The target was a YqaJ viral recombinase domain-containing protein from unclassified Acidithiobacillales, possibly represented here by a single domain.

Target sequence: MDCRIIPVEQGSDEWLDLRRNRITCSRLADVMAKPNTKRYQEYQREKVKEMLGHHHVDKNPEWARHGREHEPRAIGAYEWRYELDVAHDVFLISDKYDWLGGSPDILHLPKYDEGGEIKCRALYKNYKRYRDLAERFRGTTKACPAENRHQVQGHMMLTGFQRWGFINYYIGSNLEGGVAQKLHRVWIPRDDDLIAAMEERAVEFIAECYEIAGLT

Starting minibinder sequence: MRQFFPGVDKFSIDELEEILPGLEEVKAALKSIFDNTNFTSEDDLSNIIQLGVQYRRMGNVTKEVIEEKEAQ

The predicted pose of the binder on its target:
Amino acid sequence: MDCRIIPVEQGSDEWLDLRRNRITCSRLADVMAKPNTKRYQEYQREKVKEMLGHHHVDKNPEWARHGREHEPRAIGAYEWRYELDVAHDVFLISDKYDWLGGSPDILHLPKYDEGGEIKCRALYKNYKRYRDLAERFRGTTKACPAENRHQVQGHMMLTGFQRWGFINYYIGSNLEGGVAQKLHRVWIPRDDDLIAAMEERAVEFIAECYEIAGLT
Amino acid sequence: MRQFFPGVDKFSIDELEEILPGLEEVKAALKSIFDNTNFTSEDDLSNIIQLGVQYRRMGNVTKEVIEEKEAQ
């Protein structure tokens, strides 16, 4: 692995401290956005404020709550289905860039040779939609939804892994009054061209943040 | 892996060989419940899976420790 692994509970104060002054994989889409966009400028301001010693409260948007409520169930279903154990509640820091990190949802044990992103879908129709997308584009980077591609490739950039699991999970009522649980995994191949572009942009982005903060 | 069965190193090979079949039987029973039950509670379904994973983990650690002790 091209990074170090730090055990830390996701959402804890320690986890928030680890994310300070670092570009994280979930935010690489913001780094890759055009500089005149709100998403780029807001993330730039966030990092500059951190560099200047300001603290900010990480707010949990309402749309993210379903994922966090159901992630332990998804992990259990994954471990049961594939007969393996995973590390979770970990933070990764790049060996090459101390300012680059990520929070993978899972890493396969005992070898730490594969990882995955888990999406807990609140609606069966969305589970089915993303499963069908993944199957249509199986074996290509397009099997990962566009909104998740930078994050998934970012974790492969951090780890050096050649593929990353993209996992869809659903649990809810079925038509017969019982409970239905659905789990689907597709492997997303490494995209070295995108990774090189993200690395180059991240280096430029963090340097811009240091310059704005007056630390150059 | 030892985190899934704390204290496993304190058992002898003979004790572990007595323990292992029981762990495997419980795992098999949990799989049967999972396969044959029409669950009406999400928590009940998740709890059966979680128990099944726990017993599989304990069984795997037990096997690994037996192999390590036999190699000594």

All structures and changes in binding were computational predictions, and none was measured experimentally.

## Variant 1: Glu42Asp and Val53Ala

Replacing Glu42 with Asp and Val53 with Ala in the binder's second helix gave much lower predicted affinity. Glu42 had formed a salt bridge with target Arg73 and rested against Ile171 and Val179, while Val53 had contacted target Glu79 and Trp80. Shorter side chains may have weakened either patch, but the complex could not be modelled reliably. The starting design remained the template.

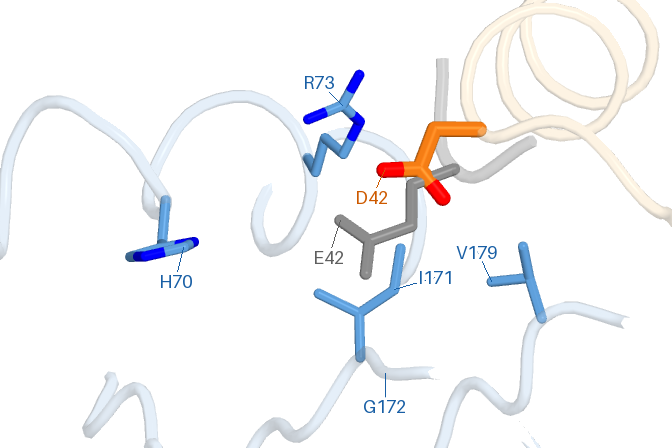
Glu42Asp near target Arg73, Ile171 and Val179, with the old side chain in gray, the new one in orange and target residues in blue. Throughout, dashed lines are the polar contacts of just the one model drawn; the text follows the consensus of the predictions, so the two can differ.

## Variant 2: Ser41Pro and Glu42Gln

Predicted affinity was lower with Ser41Pro and Glu42Gln, and neither was kept. Ser41, in the loop before the second helix, had only grazed target Val179. Proline restricts the backbone, and glutamine lacks the charge that had paired with target Arg73. With no dependable binding arrangement predicted, the cause remained unresolved.

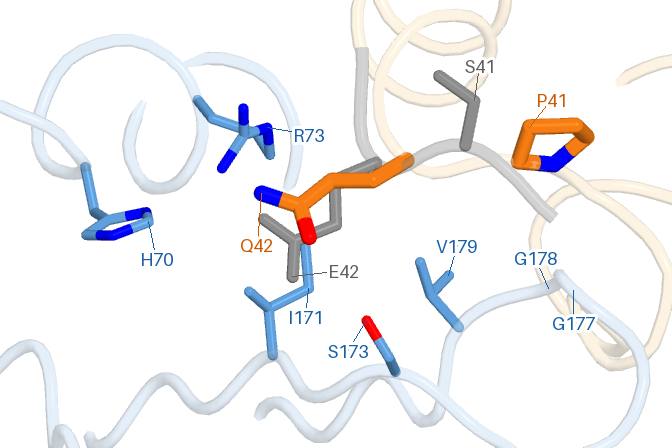
Ser41Pro and Glu42Gln near target Arg73, Ile171 and Val179.

## Variant 3: Ile49Gln

Ile49Gln, in the second helix, resulted in higher predicted affinity. Like isoleucine, glutamine lay against target Gly76, Ala77 and Trp80, but its amide also formed a hydrogen bond with target Gln181. Adding a polar contact without sacrificing the fit may have helped. Binder Lys27 also gained a salt bridge with target Glu83. This variant became the template.

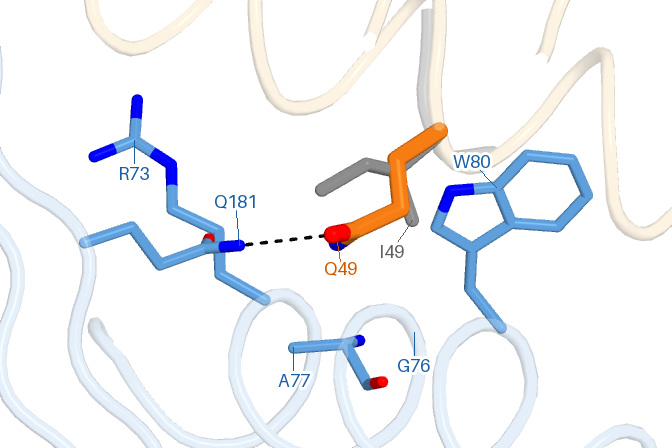
Ile49Gln among target Gly76, Ala77, Trp80 and Gln181.

## Variant 4: Glu42Asp and Arg57Lys

Glu42Asp combined with Arg57Lys left predicted affinity about the same, and the template was retained. Asp42 kept the salt bridge with target Arg73 but no longer reached Val179, which binder Leu45 now contacted. Lys57 still paired with target Glu79 but lost the salt bridge with Asp85. Other losses, including the pairing of binder Lys27 with target Glu83, were also tolerated. This result suggested that Val53Ala had been the main liability in variant 1, although the templates differed.

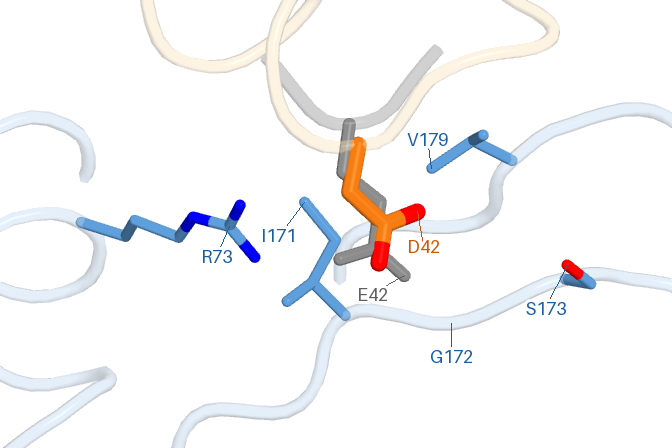
Glu42Asp beside target Arg73, Ile171 and Val179.

## Variant 5: Glu42Val

With Glu42Val alone, predicted affinity was essentially unchanged. Valine gave up the salt bridge but nestled against target Arg73, Ile171 and Val179. Nonpolar contact apparently served as well as charge pairing at this position. The replacement was not carried forward.

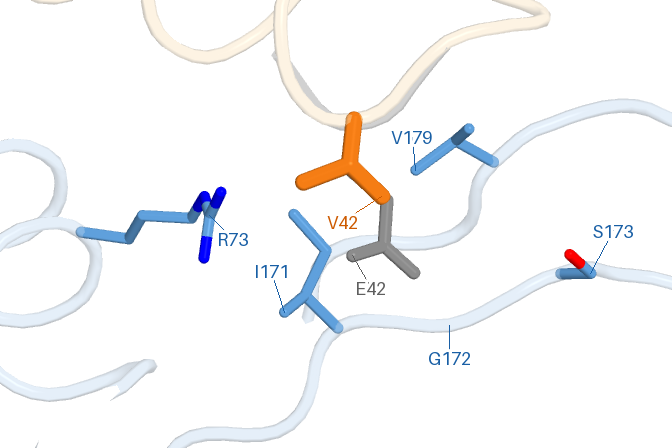
Glu42Val beside target Arg73, Ile171 and Val179.

## Variant 6: Met1Phe and Arg56Phe

The pair Met1Phe and Arg56Phe had lower predicted affinity and was discarded. Neither residue at the binder's N-terminus contacted the target consistently. Arg56, in the second helix, had donated hydrogen bonds to the backbone of target Glu79 and Leu84 and formed a salt bridge with Asp85. Phenylalanine still lay against target Glu83 and Leu84 but could supply none of those polar interactions, which was the likelier cause.

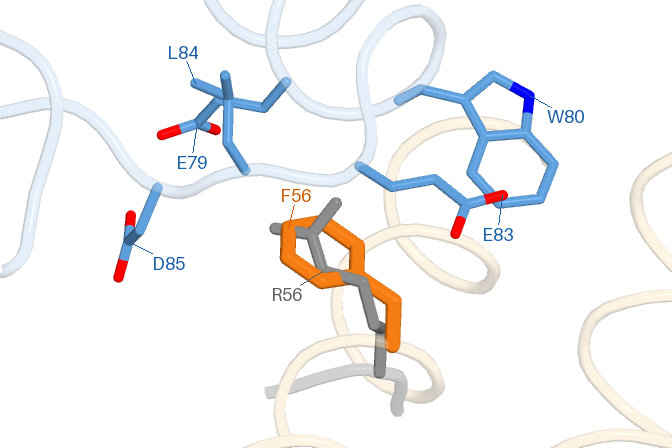
Arg56Phe near target Glu79, Glu83, Leu84 and Asp85.

## Variant 7: Asp43Pro

Predicted affinity was far lower after Asp43Pro, so the template stood. Asp43, early in the second helix, had formed a salt bridge with target Arg73, which proline only brushed. Farther along, binder Gln49 lost contact with target Gly76, and binder Arg56 lost its hydrogen bond to the Glu79 backbone. Both the missing charge and a shifted helix may have contributed. New hydrogen bonds from binder Asn38 to target Asn174 and Glu176 did not compensate.

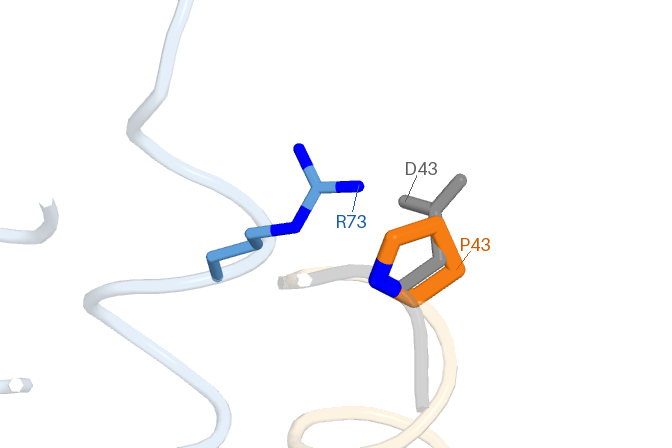
Asp43Pro beside target Arg73.

## Variant 8: Lys27Leu and Glu42Ile

Lys27Leu together with Glu42Ile produced higher predicted affinity, and both entered the template. Leu27, in the first helix, preserved the contact with target Trp80 but not the salt bridge with Glu83. Ile42 likewise gave up a salt bridge and fitted against target Arg73, Ile171 and Val179. Hydrophobic side chains plausibly suited these largely nonpolar surfaces, although the gain could not be assigned to either replacement.

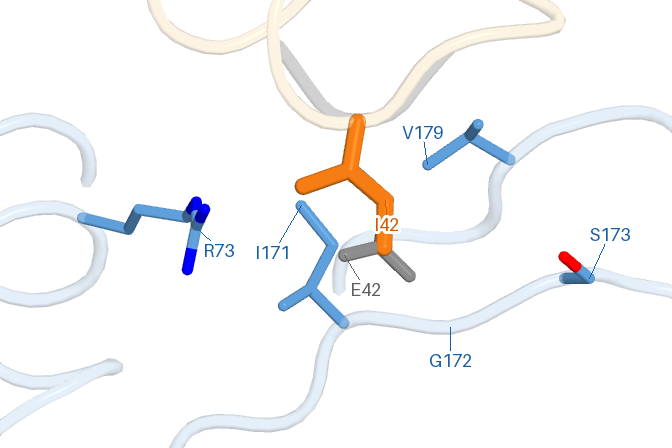
Glu42Ile beside target Arg73, Ile171 and Val179.

## Variant 9: Gln49Ser

Gln49Ser led to lower predicted affinity and was not adopted. Serine still touched target Trp80 but lost the contacts with Gly76 and Ala77 and the hydrogen bond with Gln181. Although polar, it appeared too short to fill the site.

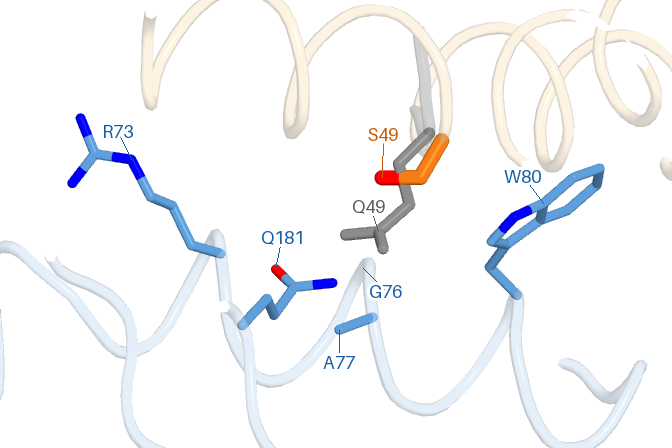
Gln49Ser among target Gly76, Ala77, Trp80 and Gln181.

## Variant 10: Leu45Ile and Arg56Lys

Much lower predicted affinity followed Leu45Ile and Arg56Lys, and both were dropped. Ile45 retained leucine's contacts with target Val179 and Gln181. Lys56 engaged only target Glu83, abandoning Glu79, Leu84 and Asp85. Binder Ser46 and Gln49 also fitted less closely against target Arg73 and Gly76, respectively. Lysine's amino group probably could not replace arginine's broader hydrogen-bonding group, though the branched Ile45 may also have disturbed the helix.

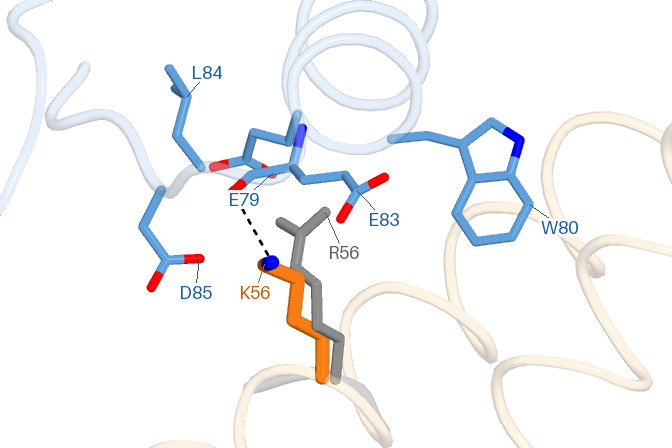
Arg56Lys near target Glu79, Glu83, Leu84 and Asp85.

## Variant 11: Phe34Lys and Gly52Leu

For Phe34Lys with Gly52Leu, predicted affinity was lower, and the template was kept. Phe34, in the first helix, had rested on target Trp80, whereas lysine scarcely reached it. Leu52, in the second helix, made a contact with the same ring that glycine had largely lacked. Binder Gln49 moved off Trp80 and bonded to the target Arg73 backbone, while binder Arg56 met Trp80 but lost its salt bridge with Asp85. The effects of the replacements could not be separated.

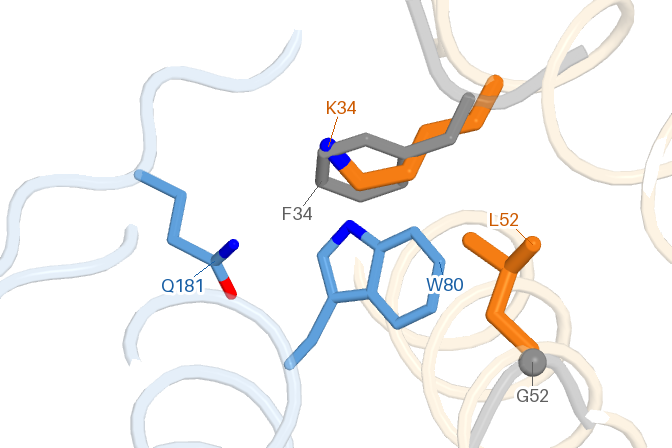
Phe34Lys and Gly52Leu around target Trp80.

## Variant 12: Leu27Ala

Leu27Ala gave markedly lower predicted affinity and was set aside. Leucine had lain against target Trp80, but alanine made no consistent target contact. A new contact between binder Met1 and target Pro110 did not offset this loss. Position 27 appeared to need enough length to reach the indole ring.

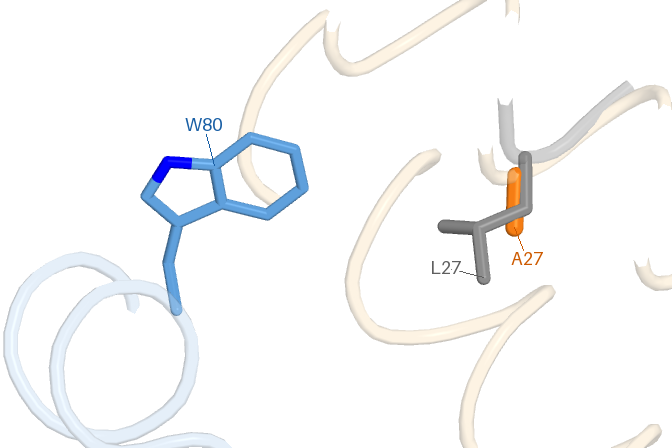
Leu27Ala near target Trp80.

## Variant 13: Phe34Tyr and Gln49Ile

Predicted affinity held roughly steady with Phe34Tyr and Gln49Ile, and neither was carried forward. Tyrosine maintained the aromatic contact with target Trp80. Isoleucine touched target Gly76 and Trp80 but lost Ala77 and the hydrogen bond with Gln181. Given variant 3, a decline might have been expected. Tyr34 or the altered template may have compensated, but the contacts did not show how.

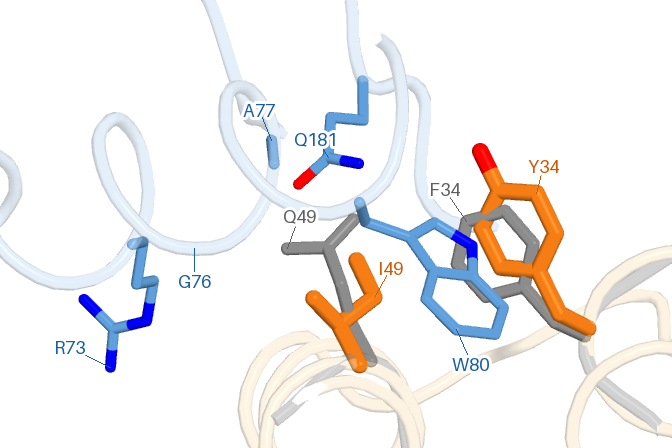
Phe34Tyr and Gln49Ile near target Gly76, Ala77, Trp80 and Gln181.

## Variant 14: Gln49Arg

Introducing Gln49Arg made predicted affinity much lower, so Gln49 stayed. Arginine preserved glutamine's contacts and added a hydrogen bond to the target Arg73 backbone, so its own contacts did not explain the result. However, binder Ser46 and Val53 lost close contact with target Arg73 and Glu79, respectively. The larger, charged side chain may have crowded the interface or been poorly accommodated near target Arg73.

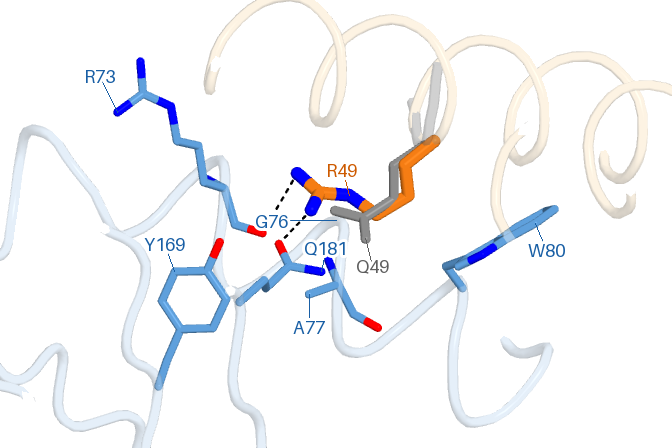
Gln49Arg among target Arg73, Gly76, Ala77, Trp80 and Gln181.

## Variant 15: Phe4Lys and Gly52Leu

Phe4Lys paired with Gly52Leu yielded higher predicted affinity, and both were adopted. Phe4, in the N-terminal loop, had touched target Asp85, whereas lysine had no persistent partner. Leu52 again settled against target Trp80, and binder Phe34 and Gln49 left the ring. Gln49 bonded to the target Arg73 backbone, while binder Arg56 contacted Trp80 and exchanged a backbone hydrogen bond with target Leu84 for one with Trp80. The contrast with variant 11 suggested that Lys34 had been unfavorable or that Lys4 helped indirectly, but Leu52 was never tested alone.

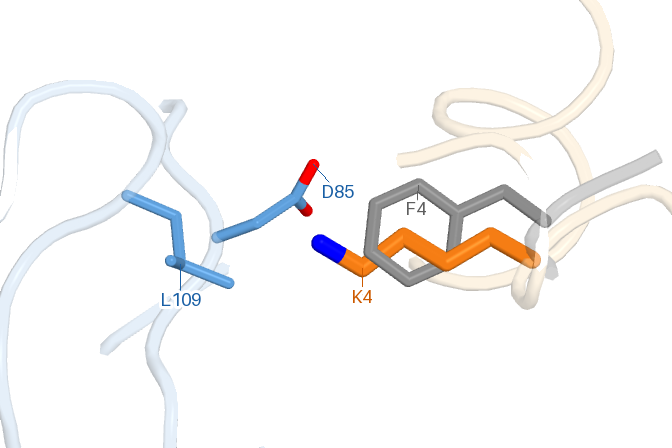
Phe4Lys near target Asp85 and Leu109.

## Final design and target preferences

Variant 15 was the best design overall, carrying Phe4Lys, Lys27Leu, Glu42Ile, Ile49Gln and Gly52Leu. Its predicted affinity was much higher than that of the starting design, and its interface was modelled with confidence.

Final sequence: MRQKFPGVDKFSIDELEEILPGLEEVLAALKSIFDNTNFTSIDDLSNIQQLLVQYRRMGNVTKEVIEEKEAQ

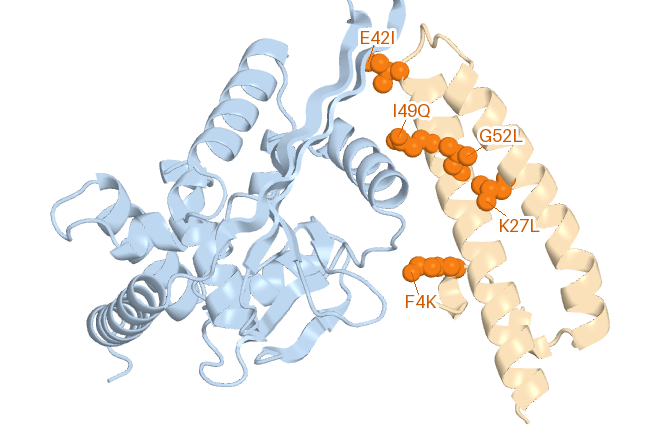
The final complex, with the target in pale blue, the binder in pale orange and the side chains that differ from the starting design as orange spheres.

The predictions favored surrounding target Trp80 with nonpolar surface, supplied by binder Leu27, Leu52, Val53 and Lys31. Against the target strands, binder Phe39 formed a backbone hydrogen bond with Val179, supported by hydrophobic Ile42 and Leu45. Position 42 did not require a charge, and target Arg73 was held by binder Asp43 and Ser46. Position 49 suited a medium-sized side chain, particularly glutamine, which could lie over target Gly76 and Ala77 and reach Gln181. At the acidic end of the site, the models favored arginine at binder position 56 for hydrogen bonds to the target backbone, with a positive residue at 57 facing target Glu79 and Asp85.

The predictions disfavored alanine at binder position 27, proline at 43, and serine or arginine at 49. Evidence from paired replacements also argued, less firmly, against shortening Val53, replacing Arg56 or putting lysine at position 34.